# Minibinder mutations at the interface with a Myxococcia GIY-YIG protein

The target was a GIY-YIG domain-containing protein from Myxococcia, possibly just one domain of it.

Target sequence: MYKVYRGINHTKKEVYFGVAKDVKARRDGSHCRGGTKALKHWNCEKDRIVWKEISNHYKQERASQTAHALEKNYKHPQRFKNIQTSGI

Starting binder: MSESLKKFAKKVKKLEKKAQIAFAAGSEVLPQKLLNKRANLVVKRMNLEDLLEQPPSKETDKKMEKLFAKADKIIAKIEKLLEKIKAQ

Every structure here, like every gain, loss or tie, was estimated by computation rather than measured.

## Helix 2 and the target's Arg62 to Leu70 stretch

Round 1 made two mutations in the binder's second helix, p.Leu35Asn and p.Arg38Phe. Leu35 had rested against the target's Arg62 and Gln65, and Arg38 had hydrogen-bonded to the target's His57. The pair ranked higher than the starting design and became the reference. Asn35 kept both neighbors and added hydrogen bonds to them, whereas Phe38 only grazed Arg62. Binder Ala39 also gained contact with the target's Thr66. An amide plausibly suited these polar partners better than leucine had, though neither mutation was tested alone.

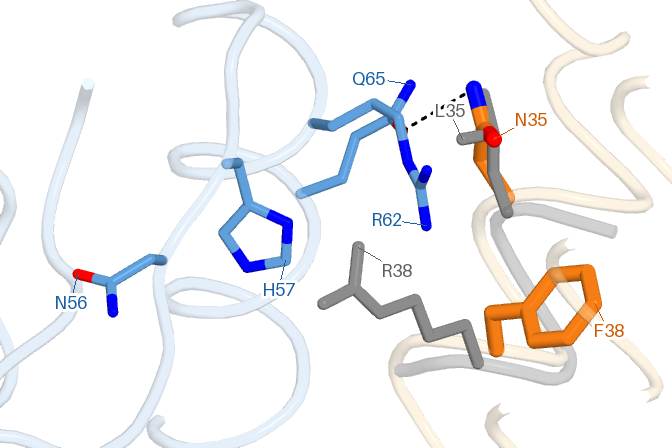
Mutations p.Leu35Asn and p.Arg38Phe near the target's Asn56, His57, Arg62 and Gln65, with old side chains gray, new ones orange and target residues blue. These views use one predicted model apiece and draw its polar contacts as dashes; some don't hold up in repeat predictions, and the text doesn't count them.

Round 2 combined p.Phe23Lys, at a helix 1 position with no lasting target contact, and p.Ala39Ile, whose alanine sat against the target's Thr66. Computed binding went down. Lys23 stayed clear of the target, while Ile39 met Gln65 instead of Thr66. The branched side chain may have fitted poorly, but the loss could not be assigned to either mutation.

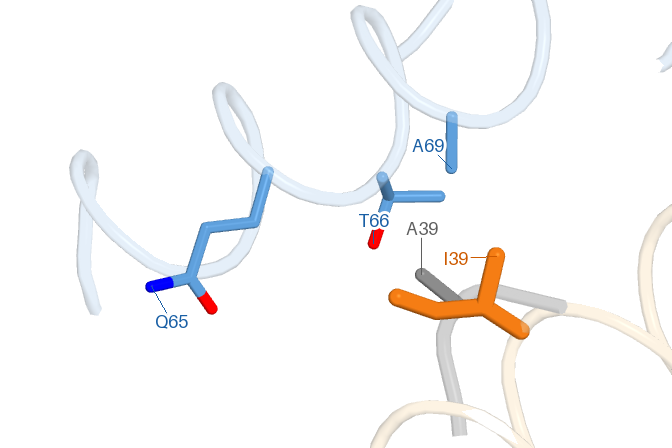
Mutation p.Ala39Ile with the target's Gln65, Thr66 and Ala69.

In round 3, p.Ala39Lys and p.Val42Ala replaced two helix 2 residues that both touched the target's Thr66. The design came out far behind in the prediction. No reliable binding arrangement emerged, so there were no new contacts to read. A long, charged lysine could have crowded the interface, and trimming the valine could have removed useful nonpolar surface.

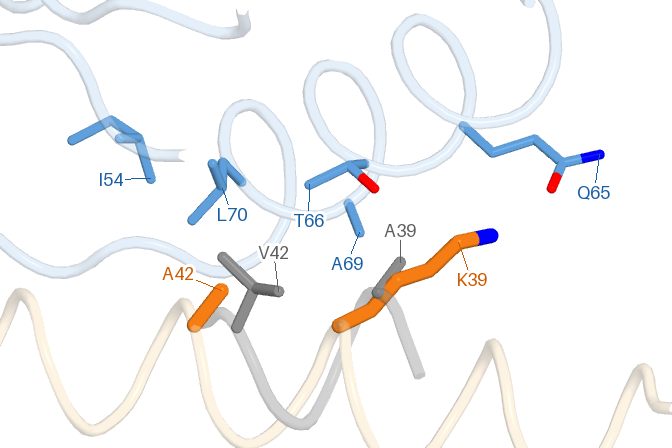
Mutations p.Ala39Lys and p.Val42Ala with the target's Ile54, Gln65, Thr66, Ala69 and Leu70.

Round 4 paired p.Gln32Leu with p.Ala39Lys. In the reference, Gln32 lightly brushed the target's Glu61 and Gln65, and Ala39 lay against Thr66. This variant ranked far lower, and the model could not place it with confidence. Lys39 was common to this round and the previous one, making it the likelier cause, although it was never isolated.

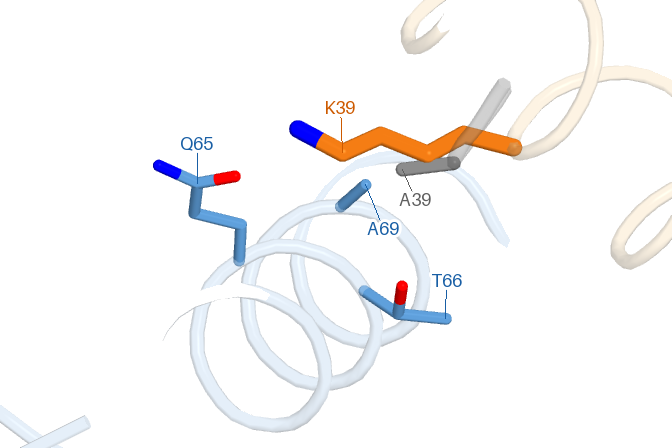
Mutation p.Ala39Lys beside the target's Gln65, Thr66 and Ala69.

Round 5 tested p.Ala39Ile alone, replacing the methyl group next to the target's Thr66. The mutation was predicted to be severely damaging. Ile39 touched both Gln65 and Thr66, and the binder shifted on the target. Where two helices approach closely, a larger side chain can force them to rearrange, and that probably happened here.

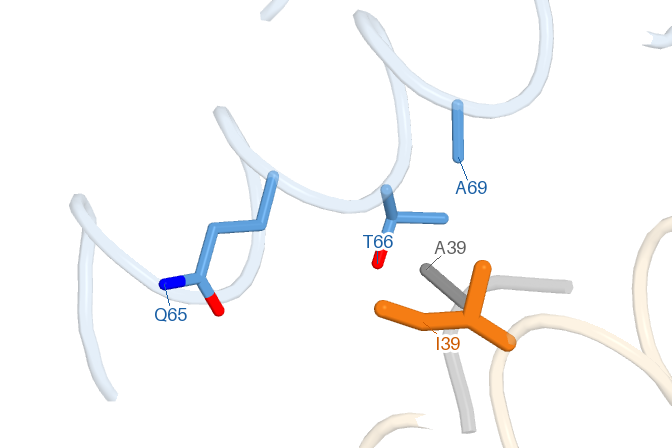
Mutation p.Ala39Ile facing the target's Gln65, Thr66 and Ala69.

## The outer helices and the target's Leu70 to Tyr74 patch

Round 6 introduced p.Ala9Leu in helix 1, where the alanine had no regular contact with the target. It was predicted to be tolerated, with the ranking about level, and was not carried forward. Leu9 did not engage the target either, which probably explained the lack of effect.

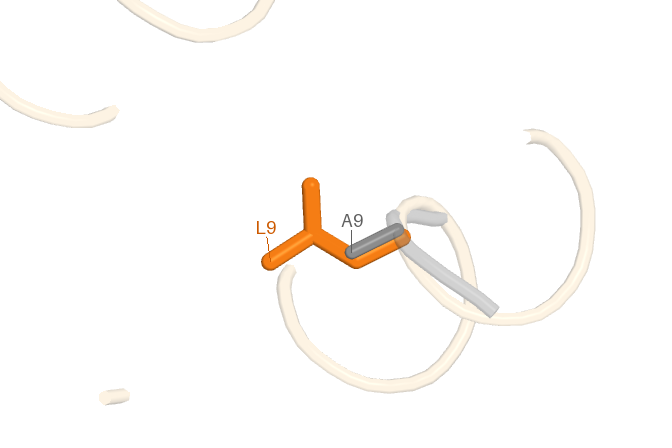
Mutation p.Ala9Leu, with no target residue near enough to be drawn.

Round 7 made p.Val43Ile in helix 2, where the valine lay against the target's Ala69, Leu70 and Asn73. The design was far superior by the score and became the reference. Ile43 kept Leu70 and Asn73 and reached Tyr74 in place of Ala69. One extra carbon seems to have improved the fit to this largely nonpolar patch while retaining valine's branched shape.

The contacts changed farther away too. Binder Glu28, in the loop before helix 2, gained a hydrogen bond to the backbone of the target's Lys59 and settled against Lys59 and Arg62. Meanwhile, binder Ala39 left Thr66, Met46 left Leu70, and Asn35 lay less snugly against Arg62. The benefit may therefore have been spread across the interface.

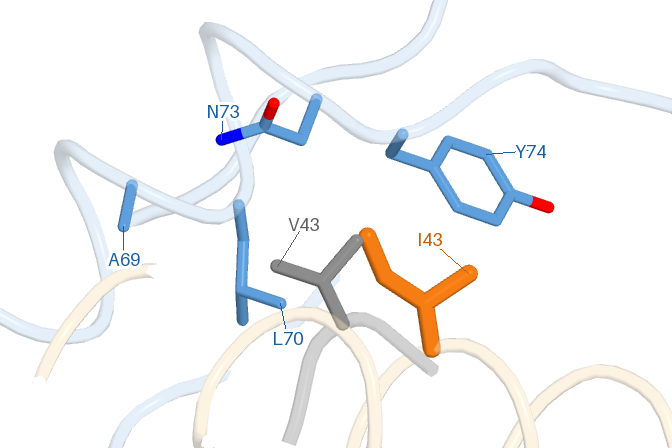
Mutation p.Val43Ile with the target's Ala69, Leu70, Asn73 and Tyr74.

In round 8, p.Glu59Lys reversed a charge on the binder's third helix, at a residue that made no consistent target contact. Computed binding was essentially unchanged, and the reference stayed as it was. The lysine also remained out of contact, so the sign of this charge apparently mattered little.

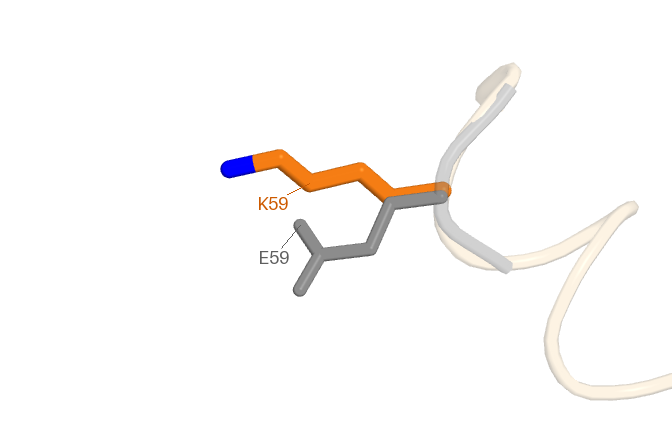
Binder mutation p.Glu59Lys, with no target residue within drawing range.

## The target's strands and Lys59 loop

Round 9 changed two neighbors in helix 2 with p.Arg45Val and p.Met46Phe. Arg45 had hydrogen-bonded to the backbone of the target's Ile54, while Met46 nestled among the target's Phe17, Ile54 and Tyr74. The pair ranked far below the reference and yielded no dependable model of the complex. Valine could not have supplied arginine's side-chain hydrogen bond, and a rigid ring may have been unable to follow the contours that flexible methionine filled. Either could have been responsible.

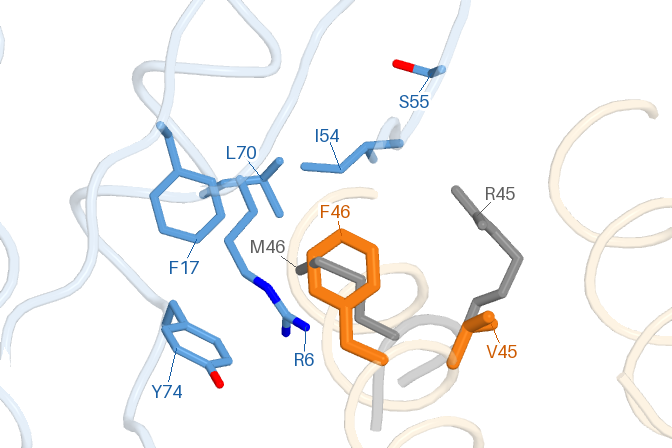
Mutations p.Arg45Val and p.Met46Phe with the target's Arg6, Phe17, Ile54, Ser55, Leu70 and Tyr74.

Round 10 brought together p.Glu28Lys and p.Ile43Tyr. Glu28 had hydrogen-bonded to the target backbone at Tyr58 and Lys59 and leaned on those residues and Arg62. Ile43 had covered the target's Leu70, Asn73 and Tyr74. Computed binding dropped sharply.

Lys28 gave up the glutamate's contacts for a salt bridge with the target's Glu61. Tyr43 lay against Tyr74 and Lys75 and hydrogen-bonded to the Lys75 backbone, leaving Leu70 and Asn73 behind. The new polar interactions apparently did not compensate for those displaced, though the two mutations' shares remained unknown.

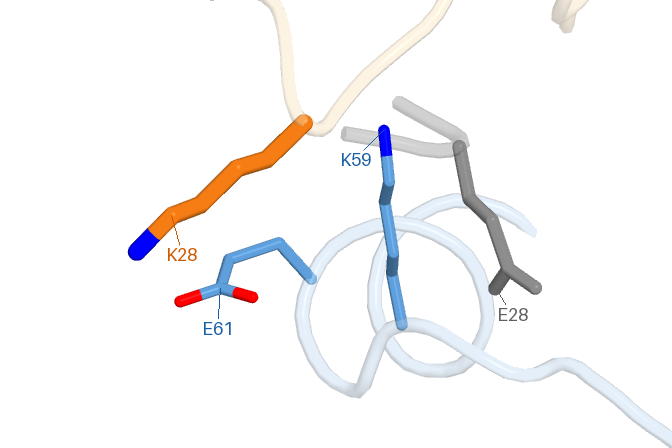
Mutation p.Glu28Lys near the target's Lys59 and Glu61, with the old binder superimposed on the new pose.

## The middle of helix 2

Round 11 combined p.Ala39Ile and p.Asn47Thr. In this reference, Ala39 rested on the target's Ala69, and Asn47 only skimmed the target's Tyr74. The variant was far inferior by the score. Ile39 contacted Thr66 and Ala69, while Thr47 had faint contacts with Tyr74, Lys75 and Pro77. The binder moved, gaining some interactions but losing others, including the salt bridge from its Glu16 to the target's Arg62. Crowding at position 39 was a plausible contributor.

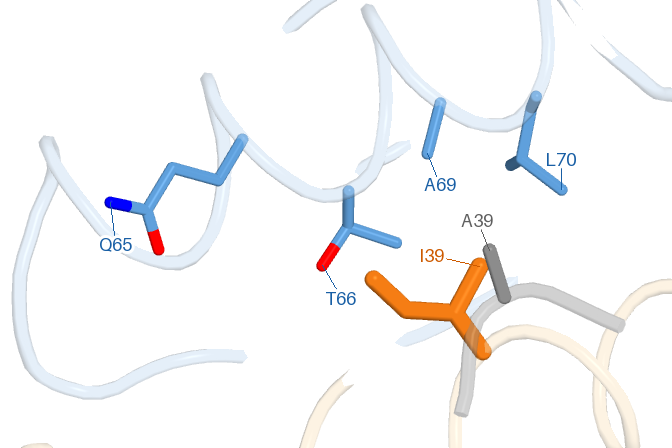
Mutation p.Ala39Ile among the target's Gln65, Thr66, Ala69 and Leu70.

Round 12 made the single mutation p.Val42Leu, at a residue seated against the target's Leu70. It was predicted to be highly damaging. Leu42 touched the target's Ile54 and Ser55 instead, and the binder changed position. Helix 1 gained hydrogen bonds to the target's Asn56 backbone, but binder Glu16 lost its salt bridge with Arg62 and Glu28 lost its hold on Tyr58. Leucine is longer and branches farther from the backbone than valine, so it probably could not occupy the same space.

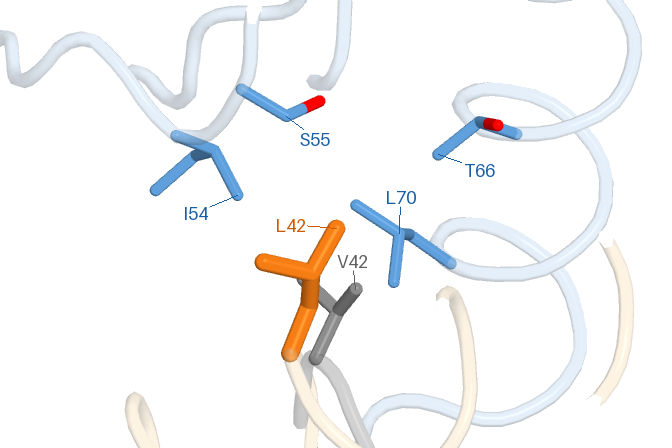
Mutation p.Val42Leu with the target's Ile54, Ser55, Thr66 and Leu70.

Round 13 applied p.Ala39Ile by itself to the Ile43-containing reference, in which the alanine faced the target's Ala69. The design came out well behind in the prediction, by a large margin. Ile39 added Thr66 as a neighbor, but the binder's loop loosened: Glu28 and Leu30 lost contact with the target's Arg62, and Val29 with Glu61. Together with round 5, this suggested that extra bulk here disturbed the seating of the binder, even as it added local contact.

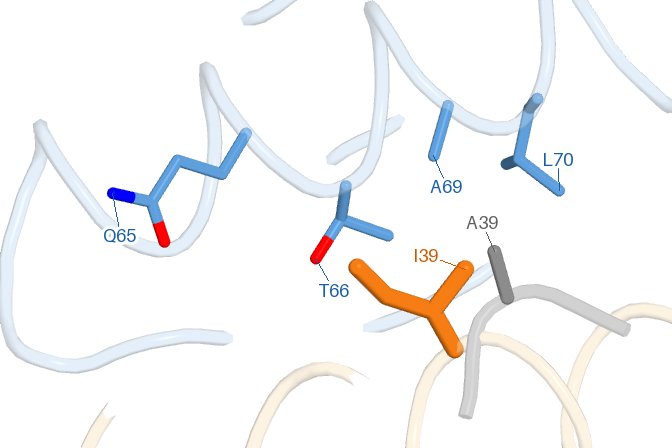
Mutation p.Ala39Ile alongside the target's Gln65, Thr66, Ala69 and Leu70.

## The end of helix 2 and the following loop

Round 14 joined p.Asn47Thr with p.Gln54Leu. Asn47 had only marginal contact with the target's Tyr74, and the binder's Gln54, in the loop after helix 2, had no stable target partner. The pair ranked much lower. Thr47 met the target's Pro77 and Leu54 met Gln78 as the binder shifted, with binder Asp50 and Leu51 also reaching Pro77. At the other end, Glu28 came away from the target's Lys59 and Arg62. Contacts at one edge seem to have been gained at the expense of more valuable ones at the other.

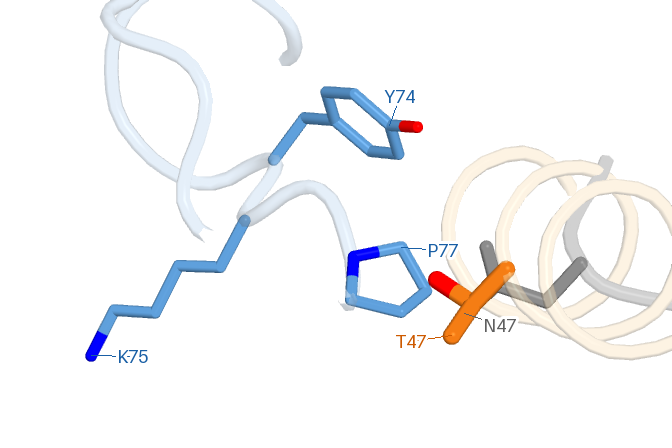
Mutation p.Asn47Thr near the target's Tyr74, Lys75 and Pro77.

Round 15 isolated p.Gln54Leu, at the same loop position that lacked a target partner. Computed binding went down, though less steeply than with the pair. Leu54 made no lasting target contact either, so the contacts did not explain the decline.

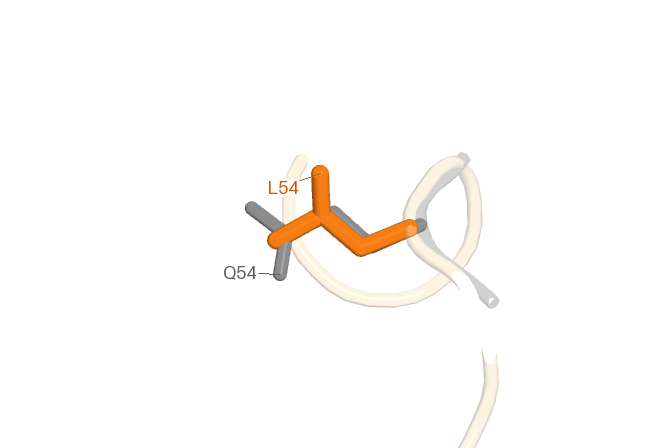
Binder mutation p.Gln54Leu, with no target residue close enough to show.

In round 16, p.Glu49Ser shortened a helix 2 residue that formed a salt bridge with the target's Lys52. The result was about even with the reference, which was retained. Ser49 could not form the salt bridge and scarcely reached Lys52. That ion pair apparently contributed little, as is common for charges exposed to water.

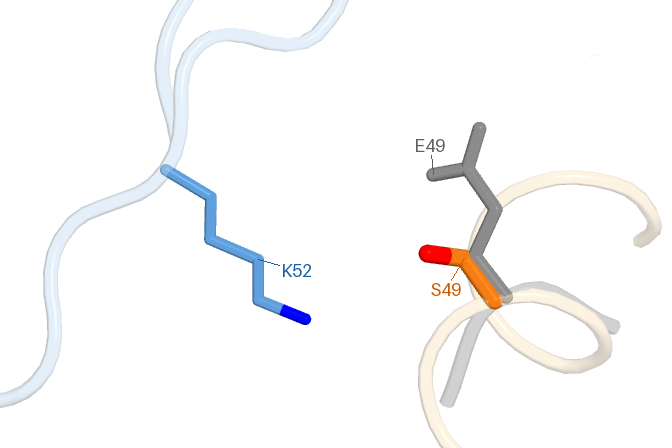
Mutation p.Glu49Ser with the target's Lys52.

## Helix 2 together with its flanking helices

Round 17 combined p.Ile21Lys in helix 1 with p.Asn47Thr. Ile21 had no persistent target contact, and Asn47 just reached the target's Tyr74. The design was inferior by the score. Neither new residue engaged the target, and binder Glu28 lost its contacts with the target's Tyr58, including the backbone hydrogen bond. That loss may have mattered, but the contacts did not reveal how either mutation caused it.

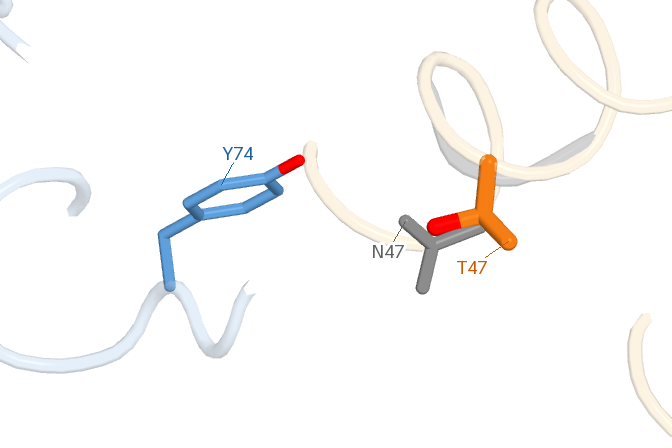
Mutation p.Asn47Thr next to the target's Tyr74.

Round 18 paired p.Gln20Asn in helix 1 with p.Ala39Ile. Gln20 had grazed the target's Arg62, and Ala39 had touched the target's Ala69. The variant ranked lower. Asn20 hydrogen-bonded to the target backbone at Asn56 and Tyr58 and lay against His57 and Tyr58, while Ile39 contacted Thr66 and Ala69. The binder shifted, and its Glu28 lost the backbone hydrogen bonds to Tyr58 and Lys59. The decline was milder than with Ile39 alone, so Asn20 may have compensated in part.

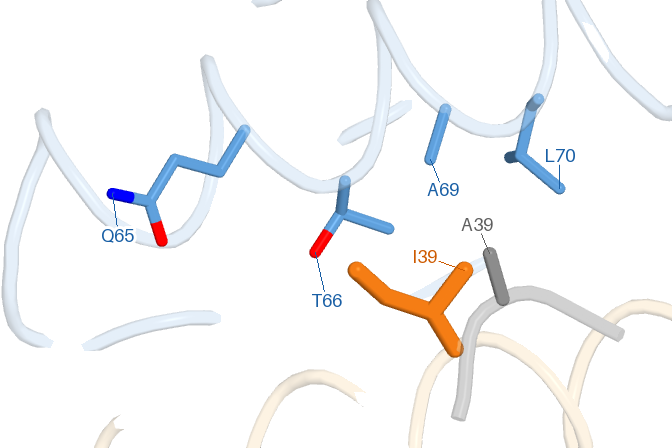
Mutation p.Ala39Ile and the target's Gln65, Thr66, Ala69 and Leu70.

Round 19 made p.Ala39Ile together with p.Ile74Thr. Ala39 had sat against the target's Ala69, whereas the binder's Ile74, in helix 3, had no regular target contact. Computed binding fell steeply. Thr74 stayed away from the target, and Ile39 again touched Thr66 and Ala69. Despite gains along helix 2, binder Glu28 let go of the target's Lys59 and Val29 left Glu61. Since Ile39 alone had produced a large decline, it was probably enough to explain this one.

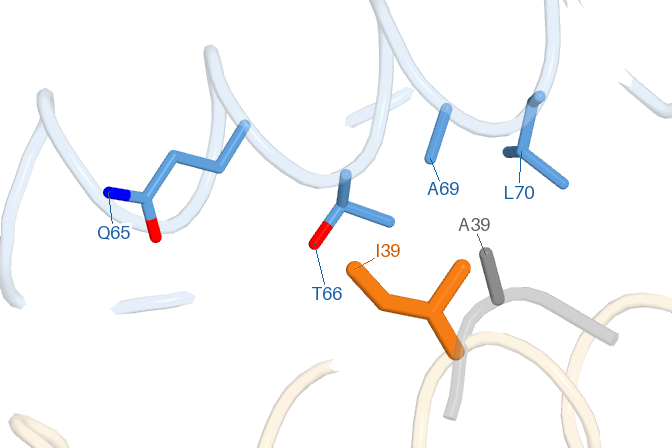
Mutation p.Ala39Ile opposite the target's Gln65, Thr66, Ala69 and Leu70.

## The complete interface

The best design was the reference from round 7, carrying p.Leu35Asn, p.Arg38Phe and p.Val43Ile. It ranked far higher than the starting binder, and its interface was predicted with confidence.

Final binder: MSESLKKFAKKVKKLEKKAQIAFAAGSEVLPQKLNNKFANLVIKRMNLEDLLEQPPSKETDKKMEKLFAKADKIIAKIEKLLEKIKAQ

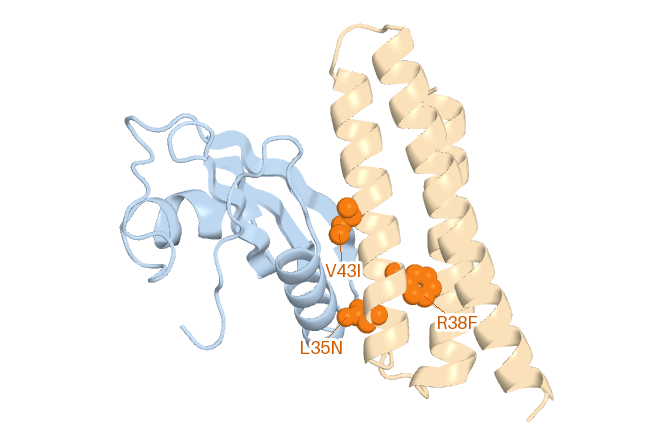
The whole final complex, with the target pale blue, the binder pale orange and the side chains that differ from the start shown as orange spheres.

The predictions favored a binder whose second helix presented closely fitted nonpolar side chains. Position 39 favored a small alanine opposite the target's Ala69, position 42 a compact valine against Leu70, and position 43 an isoleucine spanning Leu70, Asn73 and Tyr74, the clearest single improvement. Binder Met46 extended this surface to the target's Phe17 and Ile54, beside the hydrogen bond from binder Arg45 to the Ile54 backbone. Those two binder residues were only tested together.

Around this center, the predictions favored polar partners. Binder Asn35, introduced along with Phe38, hydrogen-bonded to the target's Arg62 and Gln65. Binder Glu28 held the target backbone at Tyr58 and Lys59, and several lower-ranked designs lost part of that grip. Acidic binder residues also met the target's positive charges, Glu16 pairing with Arg62 and Asp50 with Arg6 and Lys52, although neither was mutated. The salt bridge from binder Glu49 appeared dispensable, and binder positions 9 and 59 tolerated the changes tried.

The predictions argued against larger side chains at binder positions 39 and 42, and against leucine at 54. They also disfavored every design with Thr47, and the combinations of Val45 with Phe46 and Lys28 with Tyr43. Overall, they favored keeping helix 2 and the Glu28 loop seated together over adding contacts that moved either one.